Student: The target is the transcription elongation factor GreA/GreB C-terminal domain-containing protein from Burkholderiales: MNKQASLDRVFSELDHARLFKLSDAHVAPDGSLPPLFDLLDEGGVIPPRQIPPDVVTMHSRVLVTDEQGEQREITLCYPHEADLAAGKYSVLSPIGTALLGMRARSSTQYRTPNGKTVLLRIDAIRFQPEAWGNYLL

The starting antibody Fv, with its heavy (HC) and light (LC) chains each numbered sequentially, is: VH: EVQLVQSGAEVKKPGSSVKVSCKASGGNLRYHFTSWVRQAPGQGLEWMGGIMLILDSINYAQKFQGRVTITADESTSTAYMELSSLRSEDTAVYYCARFDIDPPLYFIWGQGTLVTVSS VL: NFMLTQPHSVSESPGKTVTISCTRSSGSIEDNAVYWYQQRPGSAPTTVIYRDDKRPSGVPDRFSGSIDSSSNSASLTISGLKTEDEADYYCQSNEGLPGFLVFGGGTKLTVL

Tutor: Every structure here is predicted, and every binding outcome is computed from those structures rather than measured.

Student: The first step is LC G99Y in CDR-L3, where the glycine grazes target Trp132. Could you tell me whether it improves predicted affinity?

Tutor: No, predicted affinity drops, and the start remains the incumbent. The tyrosine rests against target Trp132 and hydrogen-bonds to the backbone there and at Gly133. These added contacts don't explain the drop; perhaps the loop needs glycine's flexibility.

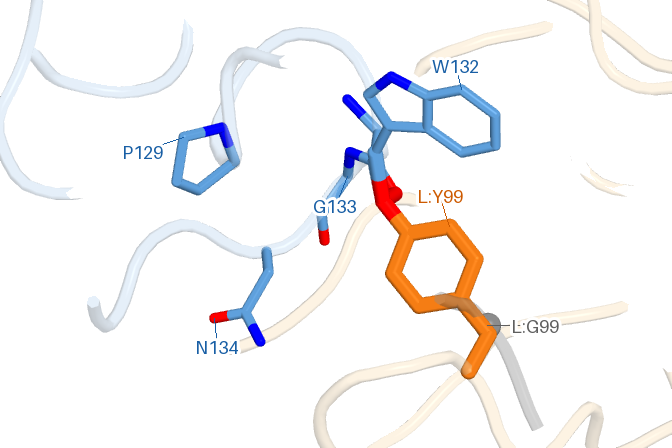
LC G99Y is shown with the old residue in gray, the new in orange, and target Pro129, Trp132, Gly133 and Asn134 in blue. The close-ups each come from a single predicted structure, whose polar contacts are dashed; the text counts only contacts that most of the models share.

Student: HC Leu105 in CDR-H3 lies against target Pro53, and LC Gly96 in CDR-L3 skims target Asn134. What happens to binding with HC L105V/LC G96S?

Tutor: Predicted binding deteriorates sharply, so neither change stays. No reliable pose emerges. Valine may be too short, or serine may strain its loop, but the two effects can't be separated.

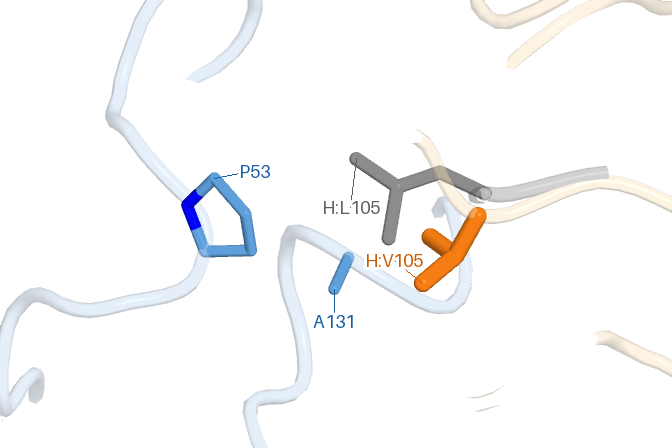
HC L105V is overlaid on the incumbent's pose, beside target Pro53 and Ala131.

Student: HC Tyr31 in CDR-H1 packs against and hydrogen-bonds to target Arg126, while LC Asp52 in CDR-L2 forms a salt bridge with target Arg49. Weaker or stronger with HC Y31F/LC D52N?

Tutor: Much weaker in the prediction, with no trustworthy placement, and the pair is dropped. It removes a hydroxyl and a negative charge, which suggests that at least one of those arginines needs its polar partner.

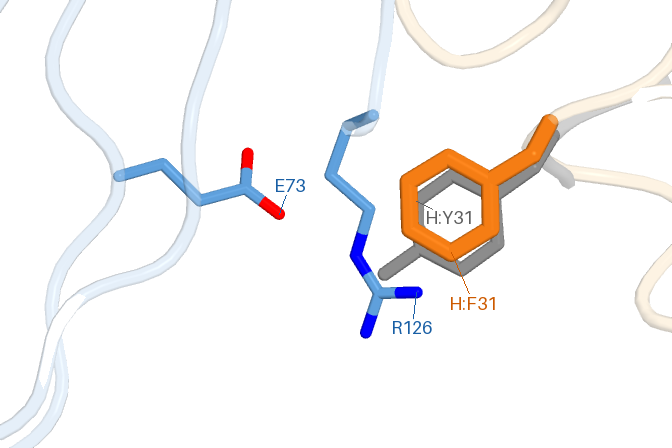
HC Y31F is overlaid on the incumbent's pose, near target Glu73 and Arg126.

Student: HC Phe99 in CDR-H3 presses on target Trp132. LC Asp31 in CDR-L1 touches target Leu136 and bonds backbone to backbone with target Tyr135. Does HC F99V/LC D31N improve affinity?

Tutor: No, predicted affinity falls steeply, the pose is uncertain, and the incumbent stands. Asparagine could keep a backbone bond, so losing the aromatic ring against target Trp132 is the likelier cause, though that change isn't isolated.

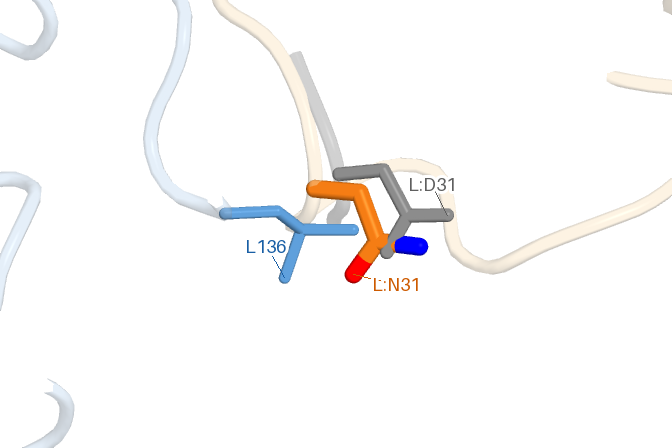
LC D31N appears beside target Leu136.

Student: HC Ile101 in CDR-H3 leans on target Phe127, while LC Phe100 in CDR-L3 has no consistent target contact. What happens with HC I101N/LC F100I?

Tutor: Binding is predicted to improve, and both changes enter the incumbent. HC Asn101 hydrogen-bonds to target Trp132 and the backbones of target Pro53, Ile125 and Gln128, and packs against Arg126 and Phe127. The HC Ile54 backbone gains a bond to target Arg61, while LC Glu30 stops packing on target Arg49. An amide can satisfy backbone groups that isoleucine cannot, which plausibly helps, although the LC change may contribute.

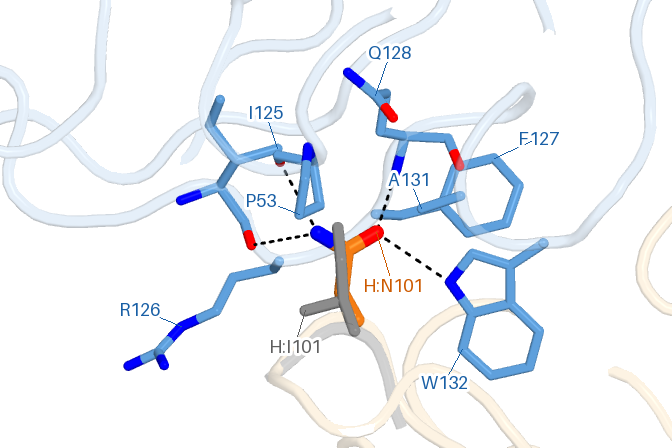
HC I101N is shown among target Pro53, Ile125, Arg126, Phe127, Gln128 and Trp132.

Student: HC Met52 in CDR-H2 now contacts target Phe127 and Trp132. Weaker or stronger with HC M52F?

Tutor: Neither, by the prediction, so methionine stays. Phenylalanine meets the same rings, suggesting that either hydrophobic side chain serves. HC Arg30 also comes near target Arg61, and those like charges might offset a gain.

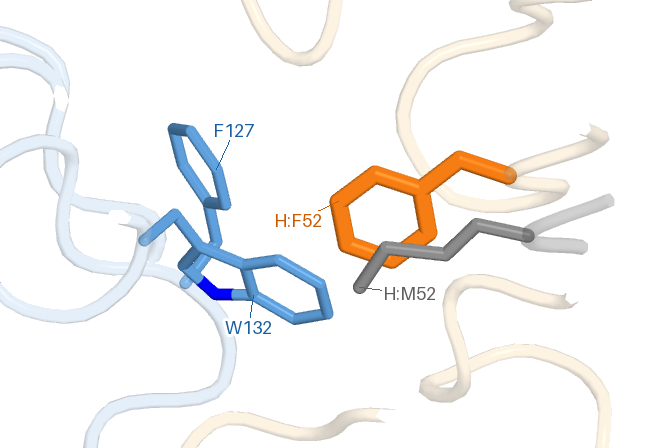
HC M52F appears with target Phe127 and Trp132.

Student: LC Asp31 still meets target Tyr135 and Leu136, and LC Lys54 in CDR-L2 hydrogen-bonds to the backbone of target Arg49. Does LC D31Y/K54Q improve affinity?

Tutor: No, modelled affinity is about steady, and the pair is left behind. Tyrosine keeps the packing and the backbone bond, which needs no particular side chain. Glutamine makes no lasting contact, LC Asp52 loses a bond to target Tyr135, and HC Arg30 again approaches target Arg61. Those costs seem small or compensated.

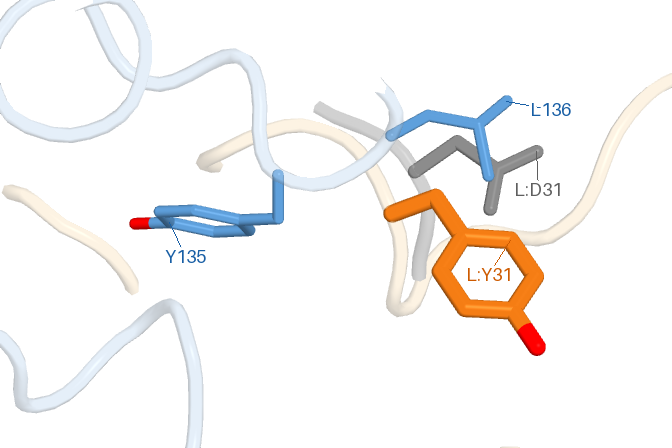
LC D31Y is drawn with target Tyr135 and Leu136.

Student: HC Tyr31 rests on target Arg126, and LC Leu97 in CDR-L3 touches target Phe127, Pro129, Asn134 and Leu137. What happens with HC Y31E/LC L97V?

Tutor: Computed binding deteriorates greatly, so the incumbent holds. Glutamate keeps the packing and forms a salt bridge with target Arg126, but valine no longer reaches target Pro129 or Leu137. HC Asn101 also loses its bond to target Pro53 and its packing on Arg126. Either change could be responsible; a new salt bridge doesn't guarantee a gain.

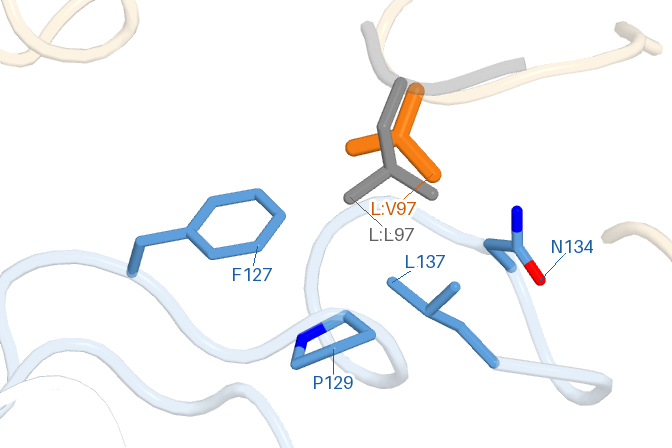
LC L97V is shown with target Phe127, Pro129, Asn134 and Leu137.

Student: HC Asn101 has its network of bonds to the target's backbone and Trp132. Weaker or stronger with HC N101T?

Tutor: Weaker, as modelled, so asparagine stays. Threonine bonds only to the backbone of target Arg126. LC Leu101 gains packing on target Trp132 as HC Met52 loses it, and LC Leu97 leaves target Pro129. The short hydroxyl side chain probably can't span the groups that the amide links.

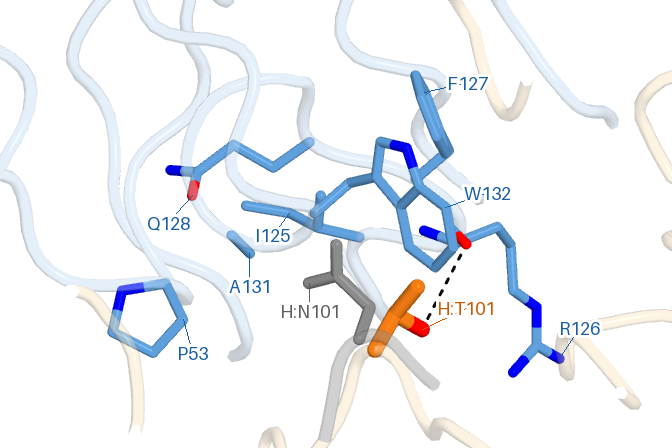
HC N101T appears among target Pro53, Ile125, Arg126, Phe127, Gln128 and Trp132.

Student: LC Asn32 in CDR-L1 only brushes target Gly133, Asn134 and Tyr135. Does LC N32T improve affinity?

Tutor: No, predicted affinity is roughly unchanged, and the incumbent stays. Threonine lightly touches target Gly133 and Tyr135, while LC Leu97 loses its packing on target Asn134. The side chain at LC 32 seems to contribute little.

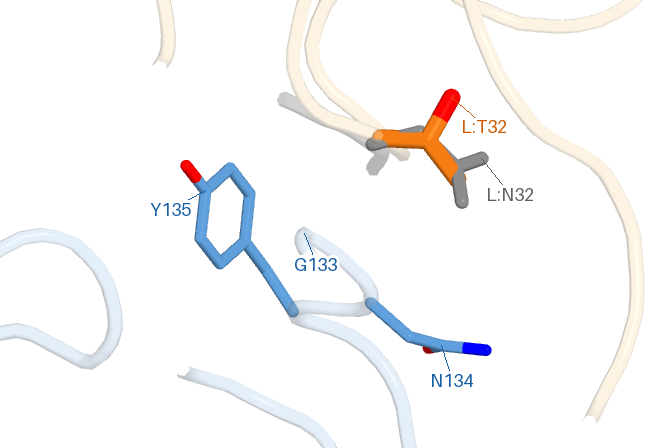
LC N32T is drawn beside target Gly133, Asn134 and Tyr135.

Student: HC Thr34 in CDR-H1 makes no regular target contact, whereas HC Asn101 holds its hydrogen-bond network. What happens with HC T34N/N101I?

Tutor: Binding is expected to deteriorate badly, and both changes are discarded. There is no dependable pose to inspect. Isoleucine can't make the amide's bonds, which fits the earlier results at HC 101, but the CDR-H1 change may also hurt.

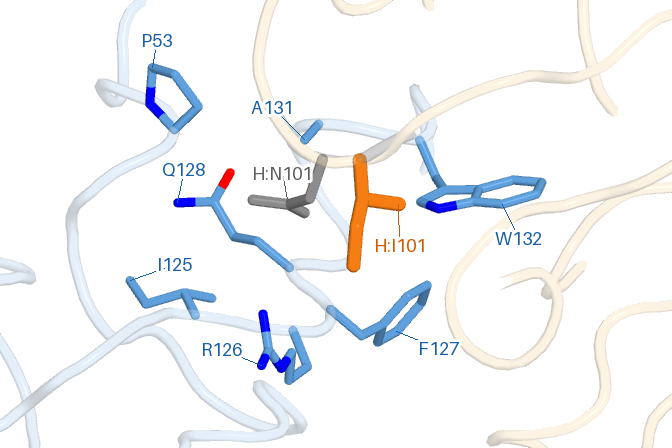
HC N101I is shown with target Pro53, Ile125, Arg126, Phe127, Gln128 and Trp132.

Student: HC Phe33 in CDR-H1 sits against target Trp132. Weaker or stronger with HC F33A?

Tutor: Stronger in the prediction, making this the incumbent. Alanine still touches target Trp132, and HC Asn101 now packs there too. LC Arg51 gains a bond to the backbone of target Pro48. LC Pro98 settles on target Phe127, while LC Leu97 gives up target Phe127, Pro129 and Asn134. The large ring may have crowded the tryptophan, so that trimming it lets neighboring loops seat better.

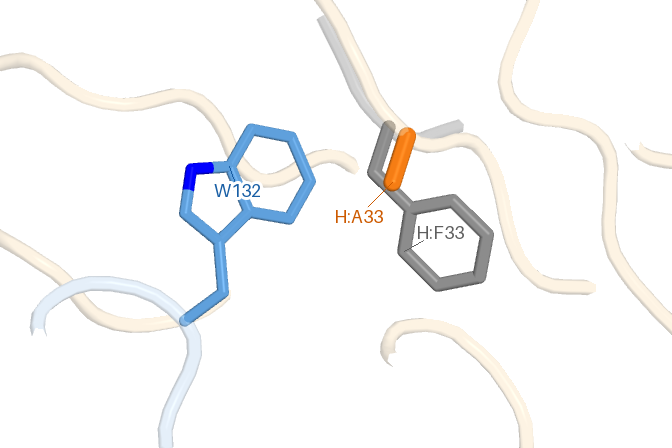
HC F33A appears next to target Trp132.

Student: LC Ala33 in CDR-L1 nestles against target Gly133 and Tyr135, bonding backbone to backbone with the glycine. Does LC A33Q improve affinity?

Tutor: No, computed affinity drops a long way, so alanine stays. Glutamine keeps the packing and bonds to target Tyr135 and the Glu130 backbone, but loses the bond to target Gly133, whose backbone now bonds to LC Asn32. LC Arg51 loses its bonds to the backbones of target Pro48 and Arg49, and LC Asp52 its bond to target Tyr135. The longer side chain probably disturbs a close fit.

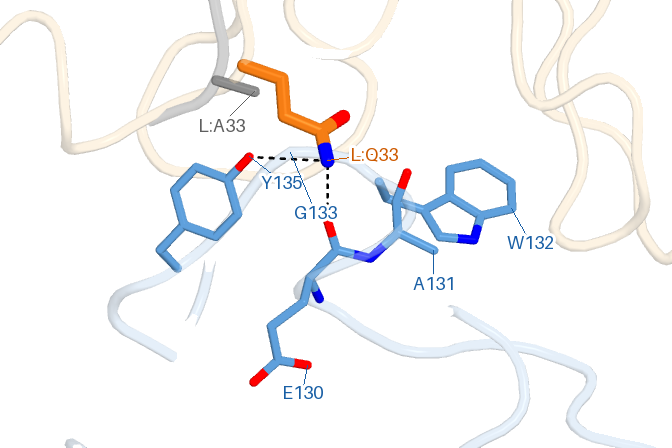
LC A33Q is drawn with target Glu130, Ala131, Trp132, Gly133 and Tyr135.

Student: HC Leu105 lies against target Pro53, and LC Glu30 in CDR-L1 now just grazes target Arg49 and Tyr135. What happens with HC L105I/LC E30D?

Tutor: Predicted binding improves, and both changes are kept. Aspartate forms a salt bridge with target Arg49, which LC Ile67 in the framework now also touches. HC Ile105 only skims target Ala131 and Trp132, and HC Pro103 takes over at target Pro53. HC Phe99 loses packing on target Ala131, and HC Asn101 its bonds to target Pro53 and Ile125. Better charge pairing may outweigh those losses, but neither change can be credited alone.

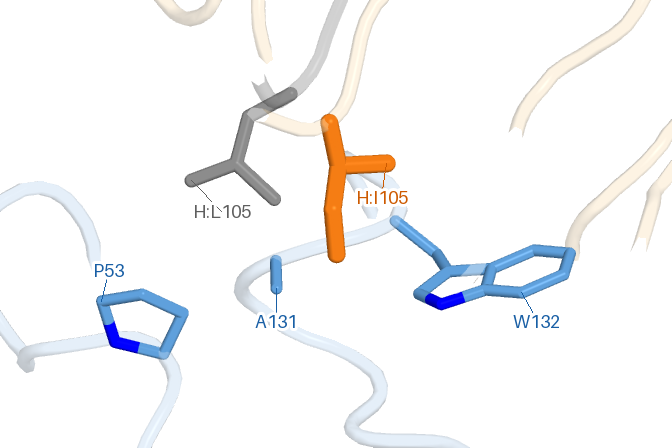
HC L105I is shown with target Pro53, Ala131 and Trp132.

Student: Which design ranks highest overall?

Tutor: The one carrying HC F33A/I101N/L105I and LC E30D/F100I, which has a confidently modelled interface and is predicted to bind far better than the start: VH: EVQLVQSGAEVKKPGSSVKVSCKASGGNLRYHATSWVRQAPGQGLEWMGGIMLILDSINYAQKFQGRVTITADESTSTAYMELSSLRSEDTAVYYCARFDNDPPIYFIWGQGTLVTVSS VL: NFMLTQPHSVSESPGKTVTISCTRSSGSIDDNAVYWYQQRPGSAPTTVIYRDDKRPSGVPDRFSGSIDSSSNSASLTISGLKTEDEADYYCQSNEGLPGILVFGGGTKLTVL

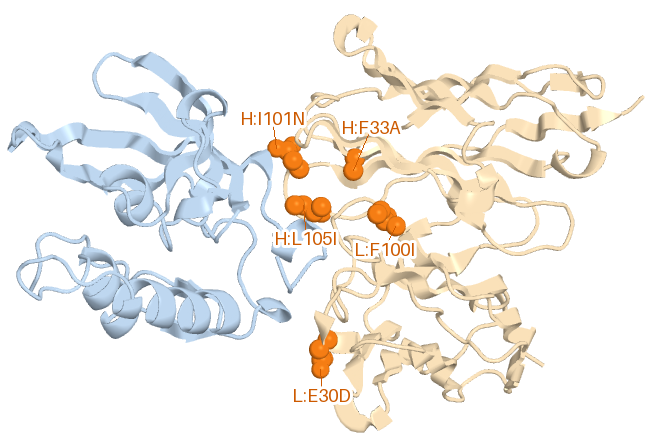
The whole final complex shows the target in pale blue, the binder in pale orange, and side chains that differ from the start as orange spheres.

Student: What does this target want from a binder?

Tutor: The predictions favor hydrophobic contact without crowding: HC Met52, Phe99 and a small Ala33 around target Trp132, with HC Leu55 and LC Pro98 on target Phe127. They favor acidic LC Asp30 and Asp52 at target Arg49, HC Tyr31 against target Arg126, and backbone pairing of LC 31 and a small LC Ala33 with target Tyr135 and Gly133. Asparagine fares best at HC 101, although its bond network doesn't persist in the final model.

They argue against bulk at LC 33 or LC 99, and against threonine at HC 101. Replacing HC Tyr31, shrinking HC Phe99, HC Leu105 or LC Leu97, and neutralizing LC Asp52 also look risky, though that evidence comes only from paired changes.